Scientist: The target is a bacterial DNA-binding protein: MNTTELIKQWAIDRNLHTADPNKQFDKLIEEYGELVNGLNKGNKEIIVDSIGDMYVVLTIMMQQINGYMDTALRLSNYYDGTATTLDYVERLYYLGKTLKEFTDGNTDLFSAVQTMVTEVIELLKETSKENDVSFDECIDAAYNEIKDRKGKMIDGVFVKESDLID

The starting minibinder is: MKIKLTDEEGEEMLEYFLDMFGIDKEKNKEDVEEAREEQRRNGMTVREYLEYLKKKFPEDLKRPKPSRAVNLILRYFLKRR

Computed backbone of the complex, before any changes:
Amino acid sequence: MNTTELIKQWAIDRNLHTADPNKQFDKLIEEYGELVNGLNKGNKEIIVDSIGDMYVVLTIMMQQINGYMDTALRLSNYYDGTATTLDYVERLYYLGKTLKEFTDGNTDLFSAVQTMVTEVIELLKETSKENDVSFDECIDAAYNEIKDRKGKMIDGVFVKESDLID
Amino acid sequence: MKIKLTDEEGEEMLEYFLDMFGIDKEKNKEDVEEAREEQRRNGMTVREYLEYLKKKFPEDLKRPKPSRAVNLILRYFLKRR
């Protein structure tokens, strides 16, 4: 099993694969904020964690729309250029907008959503290269961190055990 | 003179096209098999097979931003050559 398939199985075991993809987009924005924080500090550990977490979120988002994350990953490329904050904001804006229209019933946008996910993957790969971290190691580390994570679904969001408040 | 897809490359390209455009293989079984056989029979280049597939599945190309999906497929297969 490749790591993408393991992430998808992790989500299935927790019924996260049937949850609202627009909430996954909110989580993606949160993780992107953490990536920006790591980049500003020059902290490779935060950068690795954030790239991996964004990949996990994108994998689950694609699963939630019945998309093909393995195809998106294989079609993605290392961009010959700098992955700037504005590059990310542009793709994230269009991903969020297109995803919302898709989930609102415009199923003709299926390929457009998958294309936007593929382009975000390309930026993540370029960011990993720019910071001398392995993209594949980021993905593997993210899966290894979540594989034994416990928690429960609350209002369509997976809440890890440490974040549960009684 | 142009390098033609191997049968294996043609199968991979067909799969990525169907996935990227969300074309259900079971609902389109006859057209998918015809596309597979056409590449095997004619030995098309990457660009020729992509144009064939675009003509074969025209309803799926009405979707917004089909050019981006086409460009991703082209980059992937042309890069490998």

All structures and binding effects here are computed predictions, not measurements.

The binder's Lys65, in a loop, only grazes target Tyr94. Does Lys65Phe improve or worsen binding?

Colleague: It greatly worsens predicted binding. No reliable bound arrangement emerges, and lysine's slight contact doesn't explain why. The starting design remains the running best.

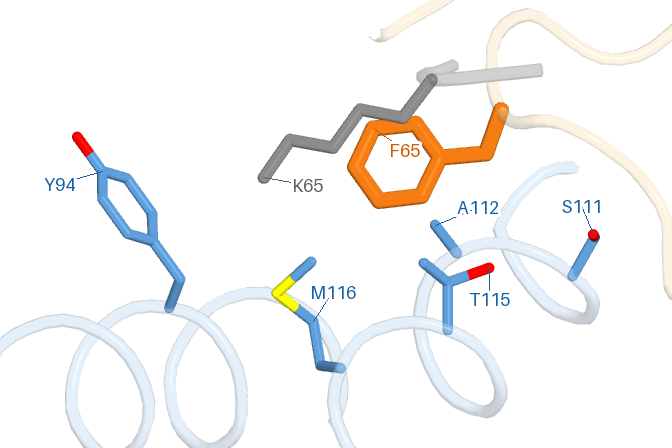
Lys65Phe near target Tyr94, Ala112 and Met116, with the old side chain gray, the new one orange and target residues blue. Here and below, any dashes link polar atoms that lie close in one sampled model; the description keeps to bonds found in a majority of the models.

Scientist: Arg63, in the same binder loop, rests against target Asp108. Is the Arg63Asn mutant a better binder than the running best?

Colleague: No, it is predicted to be far poorer, and its position on the target is uncertain. In this sequence, the loop may depend on the long, positive arginine reaching that aspartate.

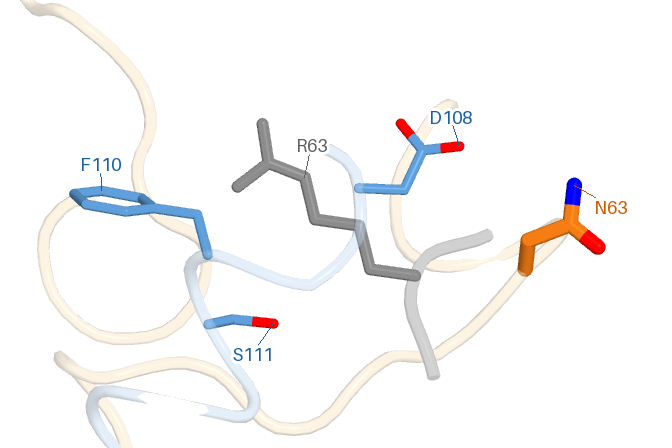
Arg63Asn laid onto the earlier pose, beside target Asp108, Phe110 and Ser111.

Scientist: Ala69, in the binder's fifth helix, just brushes target Thr115. How does Ala69Tyr bind compared with the running best?

Colleague: Much more weakly, by prediction, with no convincing complex. There is probably too little room for an aromatic ring.

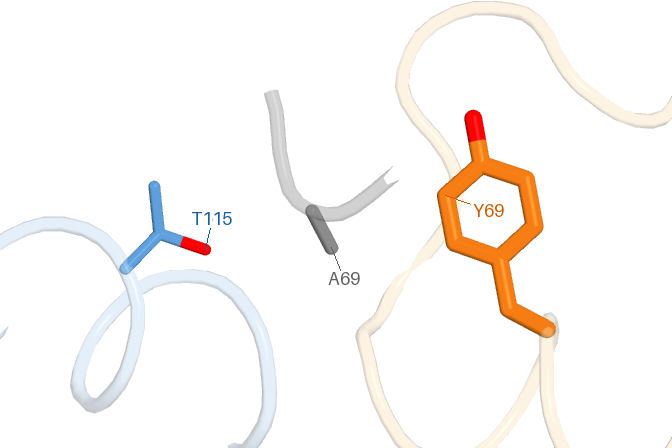
Ala69Tyr superimposed on the earlier pose, beside target Thr115.

Scientist: Asp19, in the binder's first helix, lies against target Tyr68 and Thr71. It hydrogen-bonds to that threonine and, through its backbone, to target Gln114. Is the effect of Asp19Leu on affinity positive, negative or null?

Colleague: Strongly negative in the prediction, which cannot place the mutant reliably. Leucine is similar in size but its side chain cannot hydrogen-bond, so losing the link to the threonine is a likely cause.

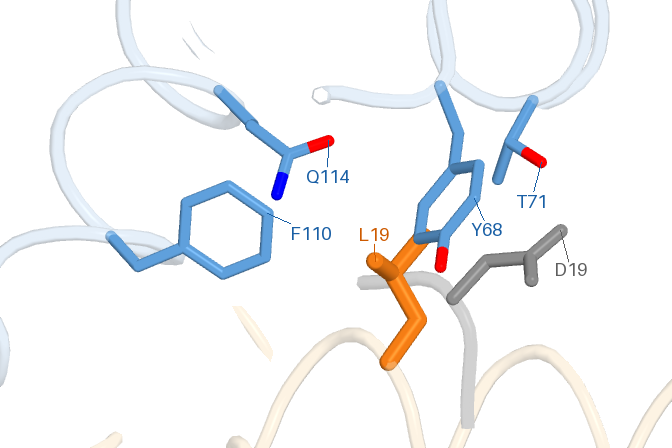
Asp19Leu with target Tyr68, Thr71, Phe110 and Gln114.

Scientist: Next door, binder Met20 touches target Gln114 and hydrogen-bonds to it through its own backbone. Evaluate the effect of Met20Ser on affinity.

Colleague: Predicted affinity decreases sharply, and no clear binding mode remains. Serine offers the same backbone, which suggests that methionine's long, nonpolar side chain is what matters.

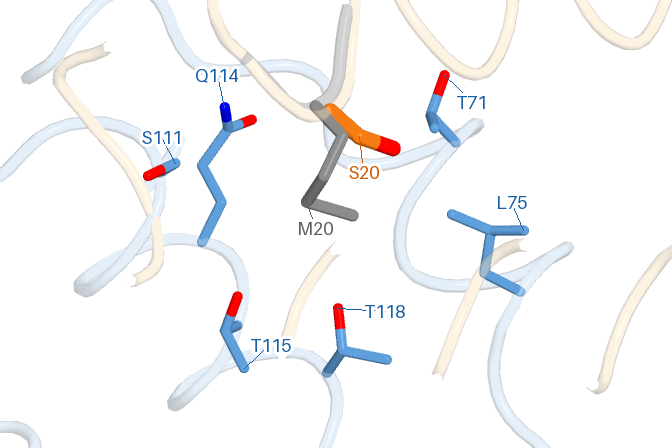
Met20Ser laid onto the earlier pose, near target Thr71, Leu75, Gln114 and Thr115.

Scientist: Asp60, in the binder's fourth helix, makes no lasting contact with the target. Can you tell me whether Asp60Phe improves or worsens binding?

Colleague: It greatly improves predicted binding, and this mutant becomes the running best. Phe60 has no lasting target contact either. Elsewhere, binder Arg68 gains a salt bridge to target Glu90, and binder Tyr76 and Lys79 settle against target Tyr78, the lysine giving up its packing against target Asn77. The effect seems indirect, perhaps through a steadier binder fold.

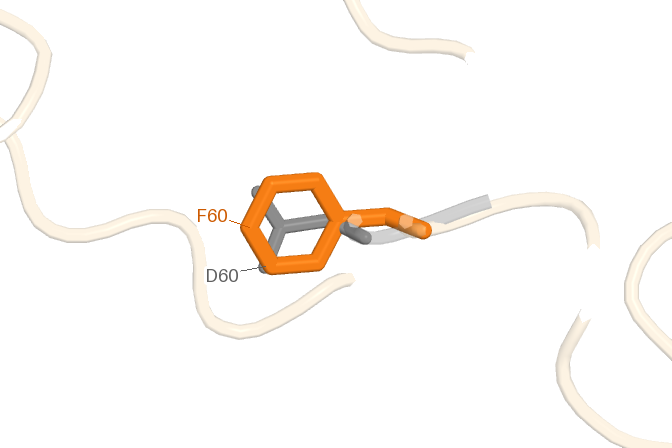
Asp60Phe, with no target residue close enough to draw.

Scientist: With Phe60 in place, binder Lys65 still only skims target Tyr94. Is the Lys65Phe version of this design a better binder?

Colleague: Yes, it is predicted to be better, and it is carried forward. Phe65 nestles against target Tyr94 and Ala112, a plausible home for a nonpolar ring, and binder Arg75 gains contact with target Tyr78. The same mutation is very harmful in the starting design, so its benefit appears to depend on Phe60.

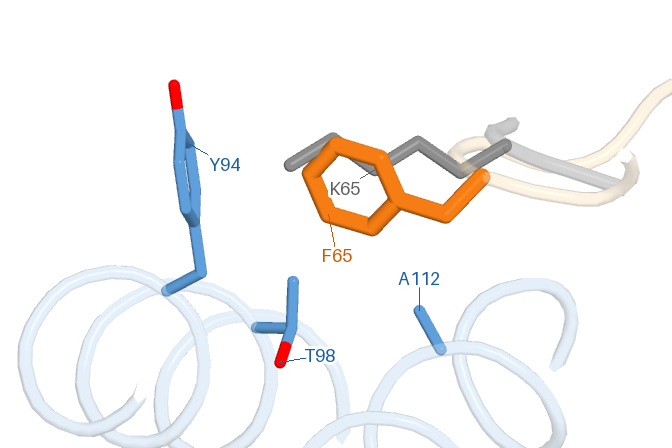
Lys65Phe with target Tyr94, Thr98 and Ala112.

Scientist: Arg75, in the binder's fifth helix, forms a salt bridge with target Glu122, leans on target Tyr78 and hydrogen-bonds to that tyrosine's backbone. Describe how Arg75Trp binds compared with the running best.

Colleague: It is expected to bind far more weakly, with no dependable placement. Tryptophan is bulky and uncharged, so it probably cannot replace arginine's polar links.

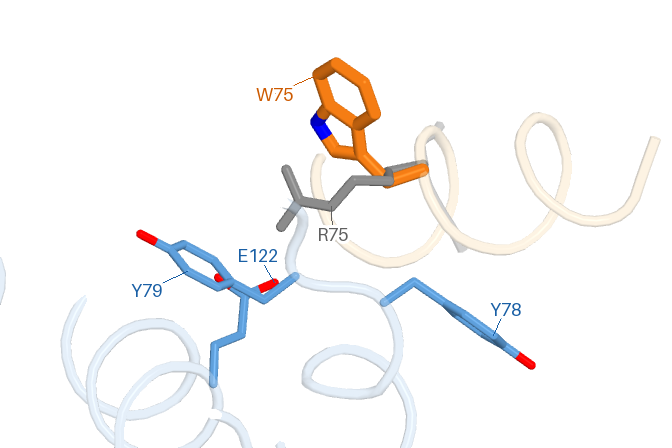
Arg75Trp overlaid on the earlier pose, with target Tyr78, Tyr79 and Glu122.

Scientist: Binder Met20 now sits among target Thr71, Leu75, Gln114 and Thr115. Is the effect of Met20Phe positive, negative or null?

Colleague: Strongly negative for computed affinity. The ring keeps those contacts and the backbone hydrogen bond, and also reaches target Ala72 and Thr118, so the contacts alone don't explain the loss. Since serine also fares badly, the site may need methionine's combination of bulk and flexibility.

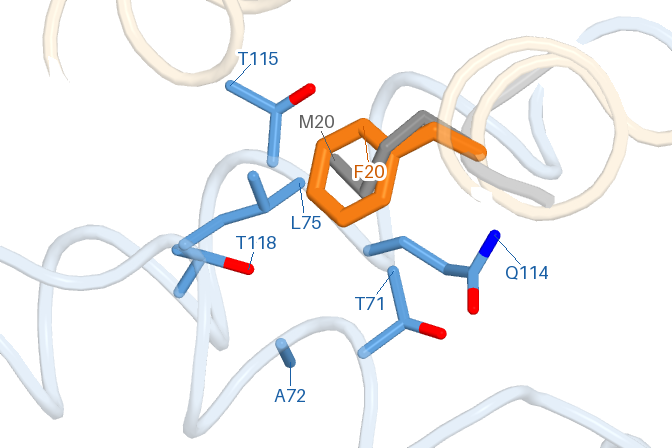
Met20Phe among target Thr71, Ala72, Leu75, Gln114, Thr115 and Thr118.

Scientist: Tyr76, in the binder's fifth helix, lies across target Arg74, Leu75 and Tyr78. Evaluate the effect of Tyr76Leu on affinity.

Colleague: Modelled affinity decreases steeply, and the complex is no longer well defined. Leucine is nonpolar, but likely lacks the broad, flat face needed to span that patch.

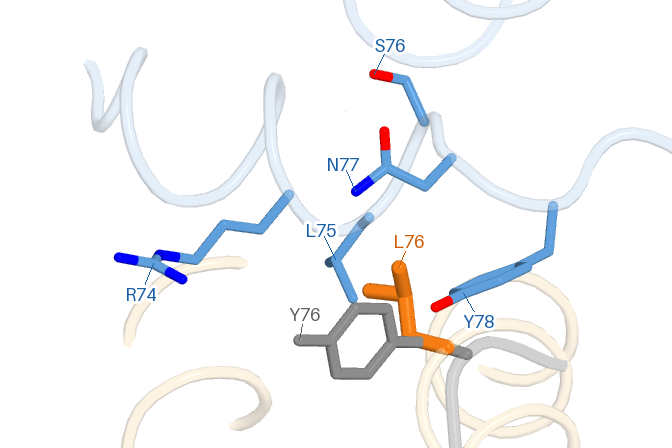
Tyr76Leu laid onto the earlier pose, near target Arg74, Leu75 and Tyr78.

Scientist: In the running best, which carries Phe60 and Phe65, Arg63 only grazes target Asp108 and Ser111. Does Arg63Asn improve or worsen binding here?

Colleague: It improves predicted binding and joins the running best. Asn63 hydrogen-bonds to target Thr115 and to both the side chain and backbone of target Ser111, while fitting against that serine and target Ala112. Binder Lys62 gains a salt bridge to target Asp108, and binder Ala69 closes onto target Thr115. A short amide seems to suit these hydroxyl groups, presumably once the earlier mutations have positioned the loop, since it harms the starting design.

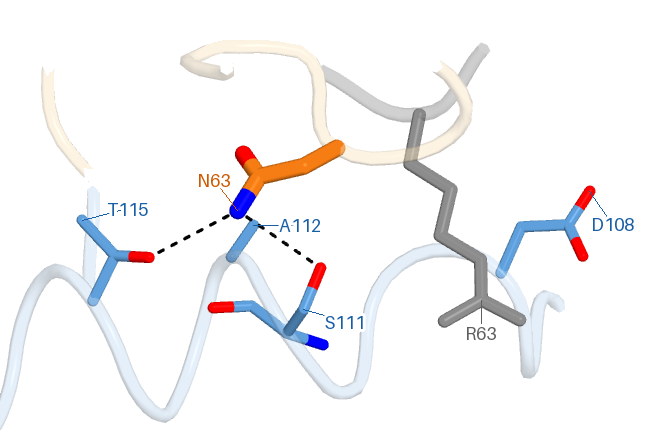
Arg63Asn with target Asp108, Ser111, Ala112 and Thr115.

Scientist: Binder Phe65 now presses against target Tyr94, Ala112 and Met116. Is the Phe65Val mutant a better binder than the running best?

Colleague: No, it is predicted to be poorer. Valine holds no consistent target contact, probably because it is too short. Binder Lys62 loses its salt bridge, and binder Asn63 loses its packing against target Ser111 and its bond to that residue's backbone. New contacts from binder Met20 and Phe21 apparently don't compensate.

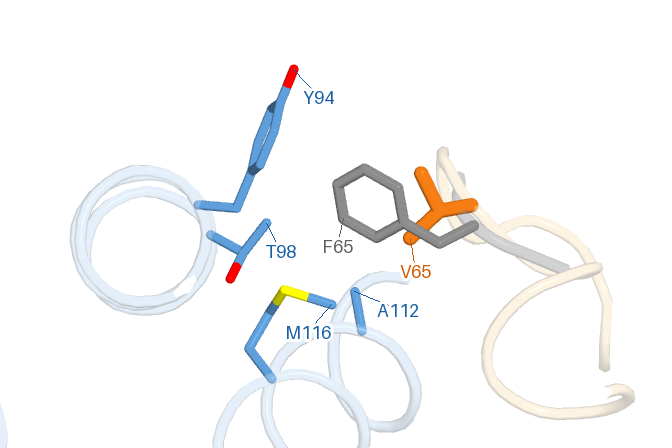
Phe65Val with target Tyr94, Thr98, Ala112 and Met116.

Scientist: Binder Ala69 now rests on target Thr115. How does Ala69Gln bind compared with the running best?

Colleague: Far more weakly, according to the prediction. Glutamine touches and hydrogen-bonds to target Ser111 and Thr115, but binder Asn63 loses its bonds to the threonine and the serine's backbone, along with its packing against the serine. The larger residue seems to crowd a useful neighbour, consistent with the poor result for tyrosine here.

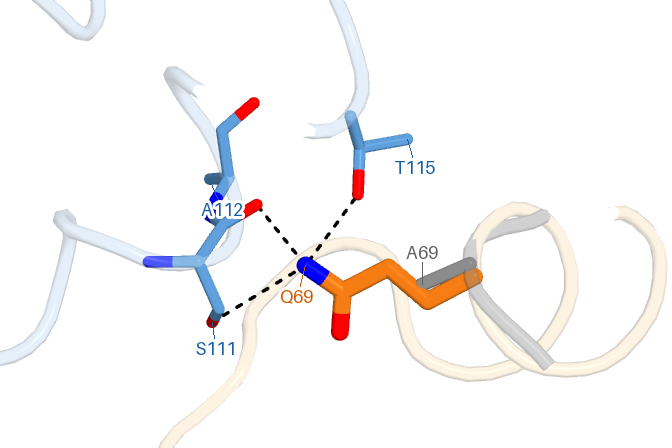
Ala69Gln with target Ser111, Ala112 and Thr115.

Scientist: Leu72, in the binder's fifth helix, contacts target Thr115, Thr118 and Glu119. Is the effect of Leu72Asn positive, negative or null?

Colleague: About null for predicted affinity, so leucine stays. Asparagine trades that packing for a hydrogen bond to target Glu119, while binder Met20 gains contacts with target Thr71, Leu75 and Ser111. On this fairly polar surface, the gains and losses may cancel.

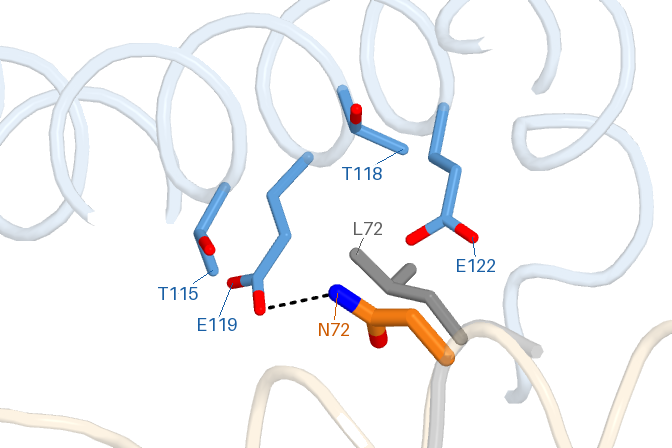
Leu72Asn with target Thr115, Thr118, Glu119 and Glu122.

Scientist: Pro66, at the start of the binder's fifth helix, has no persistent target contact. Evaluate the effect of Pro66Ala on affinity.

Colleague: Predicted affinity increases, and the mutation is kept. Alanine doesn't engage the target either, but binder Met20 regains contact with target Thr71 and Leu75, and binder Arg75 hydrogen-bonds to the backbone of target Tyr78. Removing proline's rigid ring may let the helix and adjoining loop seat better.

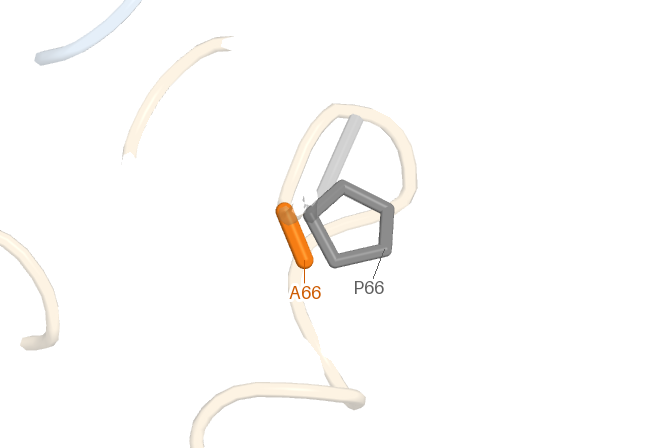
Pro66Ala, with no target residue near enough to show.

Scientist: Binder Ala69 still sits against target Thr115. Does Ala69Gly improve or worsen binding?

Colleague: Neither; it looks neutral in the prediction, and alanine stays. Glycine hardly reaches the threonine. Taken with tyrosine and glutamine, this suggests that being small matters more here than the methyl group's contact.

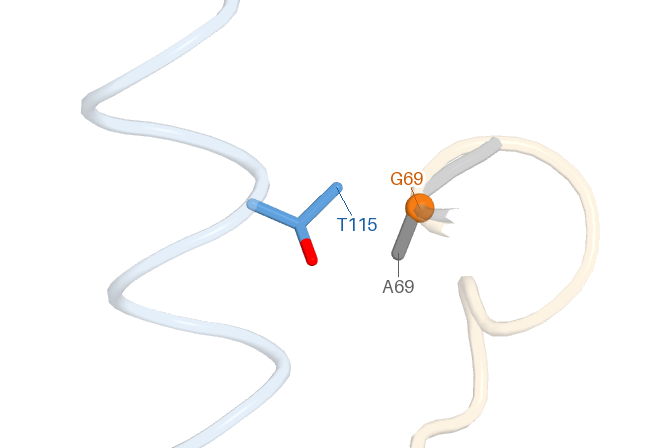
Ala69Gly beside target Thr115.

Scientist: Which design is best overall?

Colleague: The one combining Asp60Phe, Arg63Asn, Lys65Phe and Pro66Ala. It is predicted to bind far better than the start, with a confidently modelled interface.

Its sequence is: MKIKLTDEEGEEMLEYFLDMFGIDKEKNKEDVEEAREEQRRNGMTVREYLEYLKKKFPEFLKNPFASRAVNLILRYFLKRR

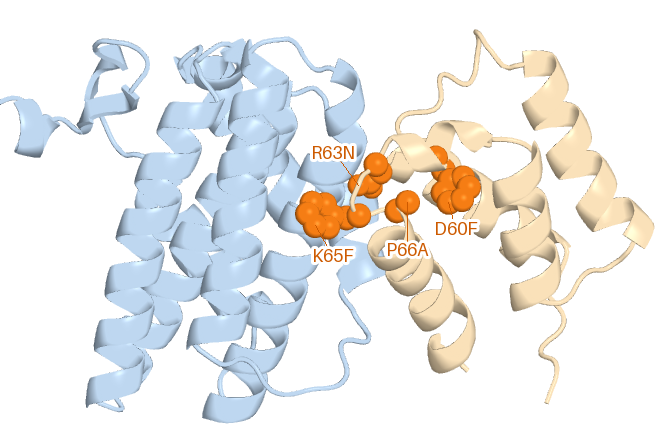
The final complex, with the target pale blue, the binder pale orange and side chains that differ from the start as orange spheres.

Scientist: What does this target want from a binder?

Colleague: In the binder's first helix, the predictions favor a hydrogen-bonding aspartate at 19 and a flexible, nonpolar methionine at 20. Together with binder Tyr16, they cover target Thr71, Leu75 and Gln114. In the fifth helix, they favor a positive Arg75 facing target Glu122 and an aromatic Tyr76 across target Arg74, Leu75 and Tyr78. Binder Arg68 pairs with target Glu90 and Glu119, though no mutant tests it. Binder position 69 does best small, while 72 accepts leucine or asparagine.

In the binder's loop, they favor a short amide at 63 for target Ser111 and Thr115, and an aromatic ring at 65 for target Tyr94, Ala112 and Met116. Both help only in designs already carrying Phe60, which, like Ala66, seems to act indirectly.

The predictions argue against bulk at binder position 69, serine or phenylalanine at 20, nonpolar replacements at 19 and 75, and smaller aliphatic side chains at 65 and 76. They also discourage adding a contact at the expense of a neighbour's hydrogen bonds.